The starting design is a 90-residue minibinder that rests three of its helices against a plasmid stabilization protein from Bacillota, or possibly one domain of it.

Target sequence: MNQNYKIVINKNALKFINKQDTQQRKRILSAIYGLPKGDVKKLKGNEYYRLRIGDIRVIFTKNDKELIILVIDIGNRGQVYEGL

Starting binder: NEEEYEEIAYRLSKELSGIKKSFDEIIDRYVELIEKLDGKYGARGLAKLVAELADGRYKELAKEVSKEDLKLIVELAVAGVQVAEIVRNQ

Folding the sequences together gives this model.
Amino acid sequence: MNQNYKIVINKNALKFINKQDTQQRKRILSAIYGLPKGDVKKLKGNEYYRLRIGDIRVIFTKNDKELIILVIDIGNRGQVYEGL
Amino acid sequence: NEEEYEEIAYRLSKELSGIKKSFDEIIDRYVELIEKLDGKYGARGLAKLVAELADGRYKELAKEVSKEDLKLIVELAVAGVQVAEIVRNQ
């Protein structure tokens, strides 16, 4: 986890995480709480970023003024909109 | 007022941090708190409130949330710290 950003995970993303087995939940949360580090790409045409964790994609916003990361969606490849 | 909000946040954070919970219990409560607060503040609003709490901006919090909602936001922030600690120590 980067000490500069506060991380909030929205309810839909949490529901996805909670459905995973314990090892996968830990892997996903470890990667999320390591943001903004990781396999991150800024998506064009919107305010979103994508973190890739193997086959899992995490969509988040990053507010550099307020130092806030909000995870808005998470899913497998093809289940999460990665571009506009 | 600002001083009352700071006292609530401090005492509740200390109390909650002393309670041992399993990873699954922490996640279940996190989901419940988000569900309670999402309709009123939205996901972006909640993220901002958690950041304000973490930065000790109690003047801003006193203008934006009730004392009752402050308690829920403190609990949410503590749950987030607890998740981070568990994933870091495993």

Helix 2 lays F23, I27, Y30, V31 and I34 along the target's helices, flanked by salt bridges from D24 to target R25 and from D38 to target K11. Helix 3 sets small side chains against target strand residues K6, V8, I68 and L70, while helix 5 covers target L29, S30 and Y33.

Every structure and binding effect here comes from computation, with nothing measured. Each mutant carries one swap in the binder and is compared with the template, the best design so far.

## G80→R

G80→R leaves predicted affinity about the same. The helix 5 glycine only grazes target Y33, whereas arginine lies against target K6 and I7 and makes a backbone hydrogen bond with Y33. Binder D55 also gains a salt bridge to target K6. The added contacts bring no clear benefit, so the template keeps glycine.

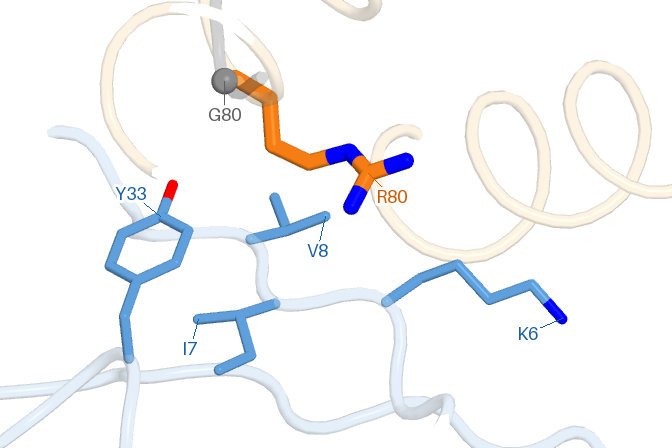
G80→R beside target K6, I7, V8 and Y33, with the old side chain gray, the new one orange and target residues blue. Only one of the repeated predictions is pictured each time, with dashes for its possible hydrogen bonds; only those that persist from model to model count as bonds in the text.

## D38→E

The D38→E mutant is predicted to bind much more tightly. Aspartate forms a salt bridge with target K11; glutamate packs against target N10 and K11 and hydrogen-bonds to the K11 backbone. Its extra methylene probably brings that backbone within reach. Although binder R44 loses its salt bridge to target E47 and binder Q90 leaves target K26, this mutant becomes the template.

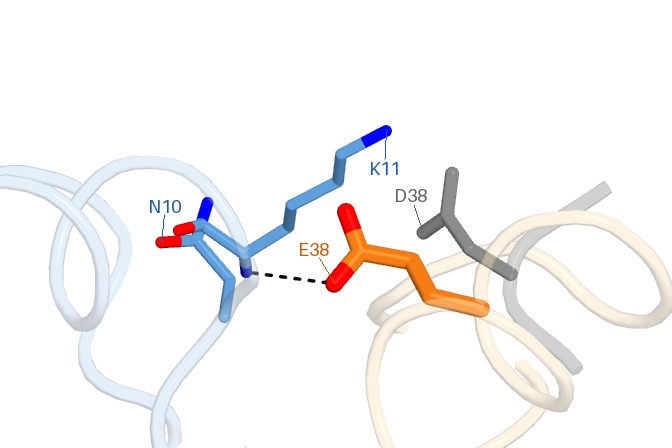
D38→E with target N10 and K11.

## A47→D

A47→D ranks far worse and is dropped. The helix 3 alanine nestles against target V8, I68 and L70, and with aspartate the calculation finds no reliable binding arrangement. A likely reason is the cost of stripping water from a charge to bury it among hydrophobic side chains.

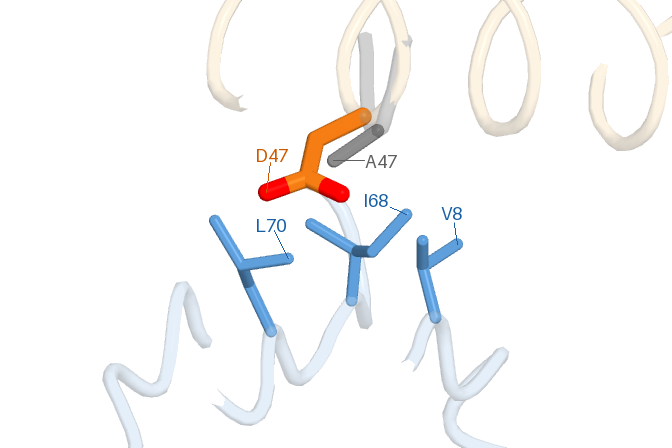
A47→D laid onto the template's pose, near target V8, I68 and L70.

## Y30→V

The calculation strongly disfavors Y30→V. Tyrosine hydrogen-bonds to the backbone of target I9 and leans on target L14. Valine is much shorter and has no hydroxyl, which may explain why the mutant cannot be placed with confidence. Y30 stays.

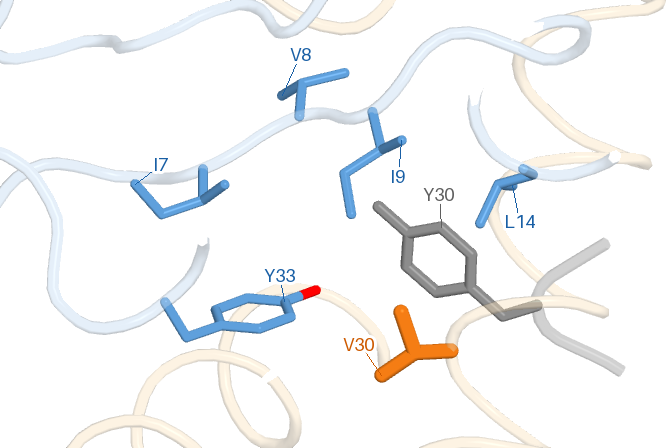
Y30→V among target I7, V8, I9, L14 and Y33.

## R57→N

With R57→N, predicted affinity is lower. This loop arginine pairs with target E66, while the shorter, neutral asparagine makes no lasting contact. Binder I27 gains packing on target L29, apparently too little to replace the salt bridge, and arginine is retained.

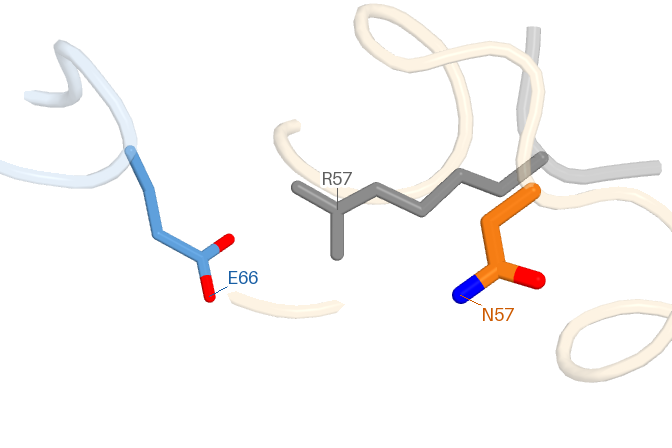
R57→N and target E66.

## A84→L

A84→L is predicted to diminish binding sharply. Both residues touch target Y33, but with leucine, binder A47 loses target I68 and L70, and binder V87 loses target L29. The extra bulk seems to prop the binder away from the surface, so the template keeps alanine.

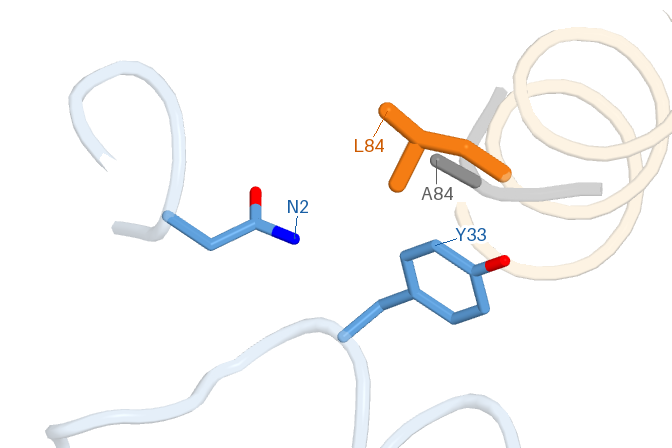
A84→L near target N2 and Y33.

## A47→I

The A47→I mutant is predicted to bind far more weakly and is set aside. Alanine's fit against target V8, I68 and L70 gives way to a complex too uncertain to interpret. Since a hydrophobic replacement fares poorly, as the charged one does, space is probably a constraint here.

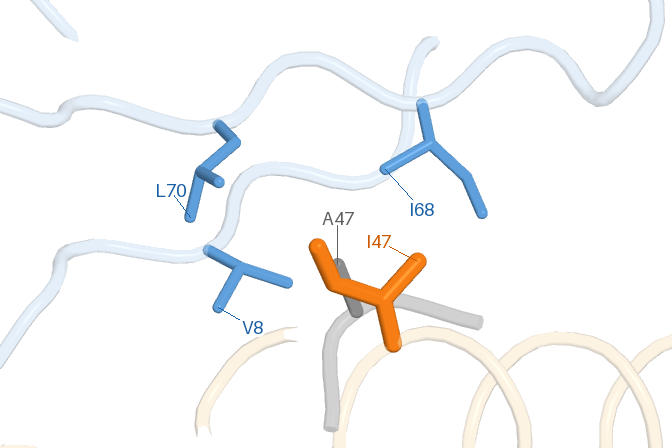
A47→I with target V8, I68 and L70.

## I27→F

I27→F is predicted to boost binding greatly. Isoleucine only brushes target N18 and L29, but phenylalanine packs against target L14, I17, R25 and L29. The ring appears to fill a largely hydrophobic hollow that isoleucine leaves open. Binder F23 also picks up target T22, and binder V87 reaches target K26. F27 joins the template.

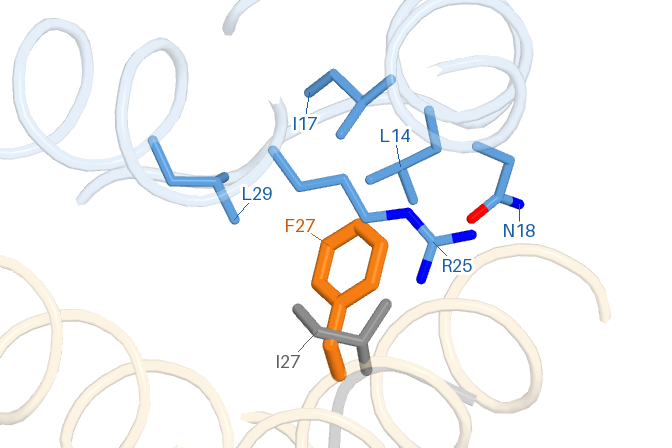
I27→F among target L14, I17, N18, R25 and L29.

## V83→M

V83→M ranks better and is carried forward. Its own contacts do not explain why: valine rests on target Y33, while methionine only skims target L29 and Y33. The benefit may come from a subtle resettling of helix 2, where D24 takes over from F23 against target T22, and F27 adds target N18.

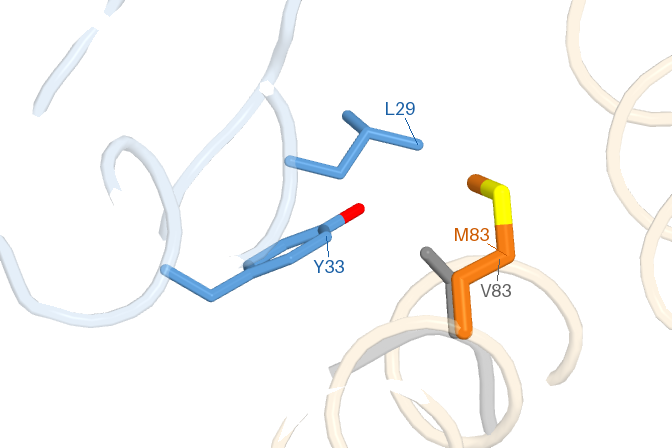
V83→M beside target L29 and Y33.

## I86→V

Predicted affinity hardly moves with I86→V. Either side chain makes only glancing contact with target K26. Binder F23 gains target T22 and binder M83 settles onto target Y33, without a clear advantage, so the swap is not kept.

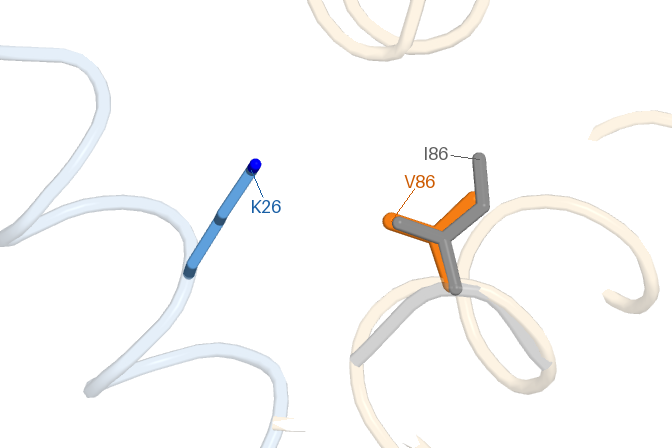
I86→V and target K26.

## I86→E

I86→E also ranks level with the template, which stays as it is. Glutamate gives up isoleucine's faint touch on target K26. The same gains at binder F23 and M83 appear, plus a backbone hydrogen bond between binder V87 and target S30. Tolerance of both a smaller and a charged residue suggests that position 86 contributes little.

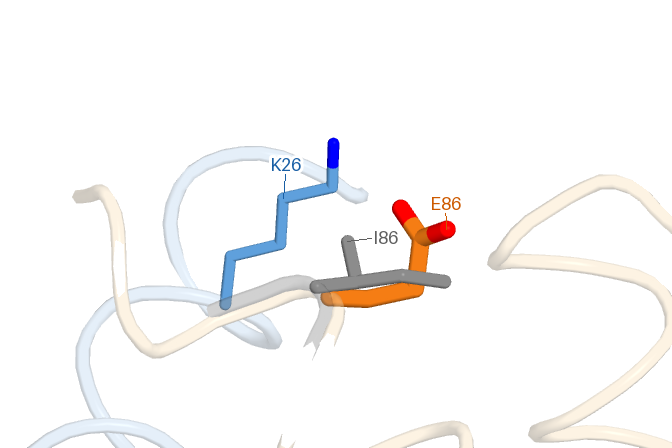
I86→E and target K26.

## V31→Y

The calculation is indifferent to V31→Y. Valine touches target L14; tyrosine keeps that contact and extends to target K15 and N18, while binder D28 gains a salt bridge to target R25. The broader footprint may cost as much in lost hydration and freedom as it returns. Valine remains.

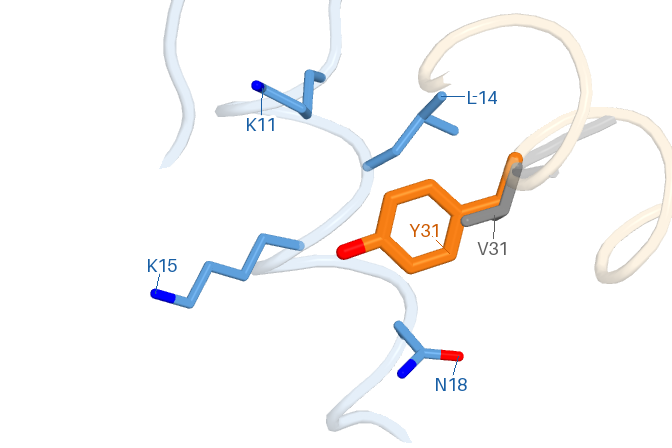
V31→Y with target K11, L14, K15 and N18.

## R88→M

The R88→M mutant is predicted to bind about as tightly as the template. Arginine has no consistent partner in the template, whereas methionine lies on target S30 and Y33, and binder F23 gains target T22. The contacts do not show why this fails to help, and R88 stays.

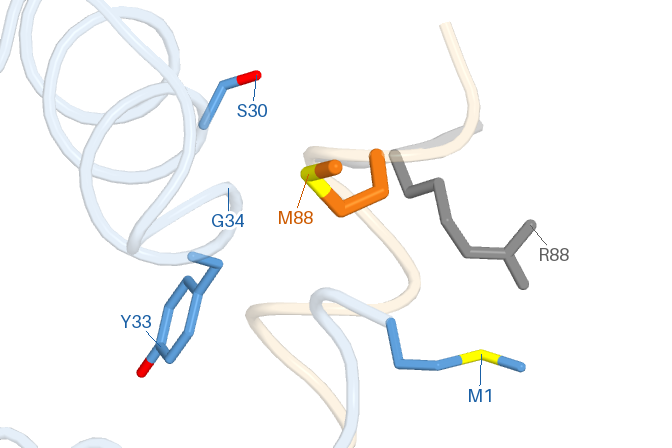
R88→M near target M1, S30, Y33 and G34.

## E35→K

E35→K makes no real difference to the ranking and is not adopted. Glutamate and lysine both rest against target K11. Reversing a charge beside a lysine might seem costly, but this contact appears to depend little on charge.

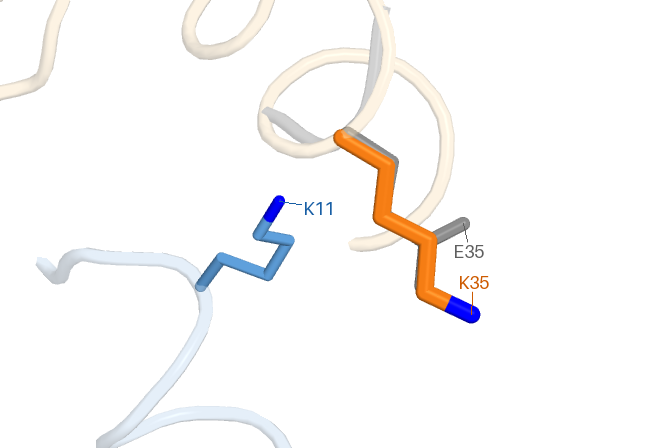
E35→K beside target K11.

## F27→E

Predicted affinity is far lower with F27→E. The ring contacts target L14, I17, N18, R25 and L29, and the glutamate mutant yields no trustworthy pose. Even with target R25 nearby, a carboxylate is presumably a poor match for so much hydrophobic surface. Phenylalanine stays.

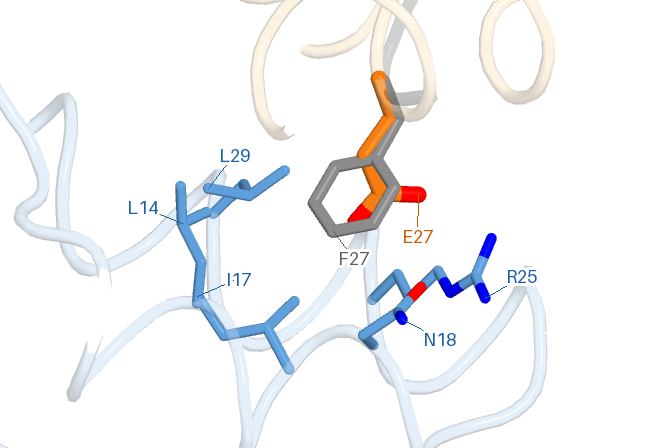
F27→E laid onto the template's pose, among target L14, I17, N18, R25 and L29.

## E35→Q

E35→Q is neither favored nor disfavored. Glutamine lies against target K11 just as glutamate does. Negative, positive and neutral residues thus rank alike here, perhaps because all offer a flexible stretch of methylenes. The template keeps E35.

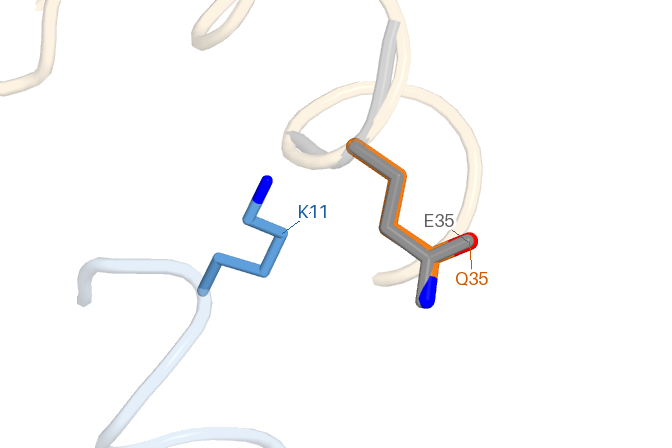
E35→Q beside target K11.

## I34→W

I34→W ranks much worse. Isoleucine fits against target N10, K11 and L14; tryptophan trades L14 for target V8 and L70. Meanwhile, binder E38 loses its hydrogen bond to the target K11 backbone, binder A43 loses target L70, and binder D24 loses target T22. The large indole seems to disturb the surrounding fit, and the swap is dropped.

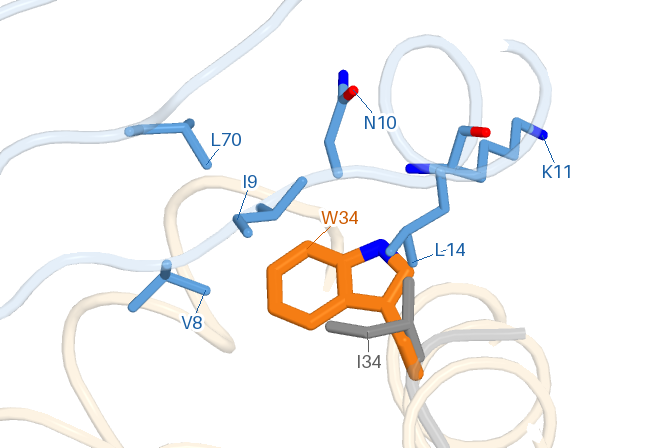
I34→W among target V8, I9, N10, K11, L14 and L70.

## Q90→D

Q90→D leaves predicted binding essentially unchanged. The binder's terminal glutamine rests on target K26, and aspartate turns that contact into a salt bridge. An ion pair at a chain end is probably too mobile and exposed to add much, so glutamine remains.

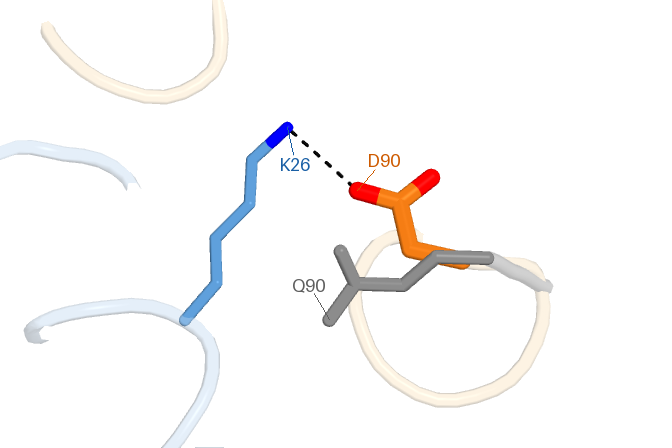
Q90→D and target K26.

## What the predictions favor

The best design of the series carries D38→E/I27→F/V83→M. It ranks far better than the start, and its interface is modelled with confidence.

Final binder: NEEEYEEIAYRLSKELSGIKKSFDEIFDRYVELIEKLEGKYGARGLAKLVAELADGRYKELAKEVSKEDLKLIVELAVAGVQMAEIVRNQ

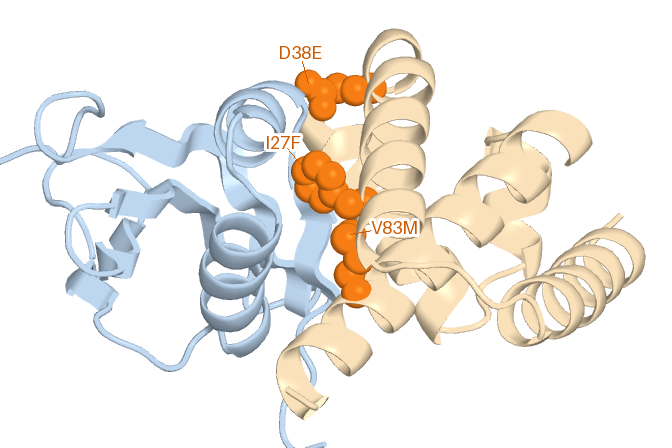
The final complex, with the target pale blue, the binder pale orange and the side chains of D38→E/I27→F/V83→M as orange spheres.

The predictions favor a binder anchored by helix 2. Position 27 suits an aromatic ring among target L14, I17, R25 and L29, while tyrosine at 30 and glutamate at 38 reach the target backbone at I9 and K11. Close approach elsewhere appears to call for alanine at binder positions 47 and 84, and a moderate side chain such as isoleucine at 34. Methionine is preferred to valine at 83 for unclear reasons. Arginine outranks asparagine at 57, although its salt bridge is absent from the final model.

Binder positions 31, 35, 80, 86, 88 and 90 accept the swaps tried with no clear predicted gain, even when contacts are added. The changes to avoid, according to the calculation, are a carboxylate at 27 or 47, a short side chain like valine at 30, and extra bulk at 34, 47 or 84.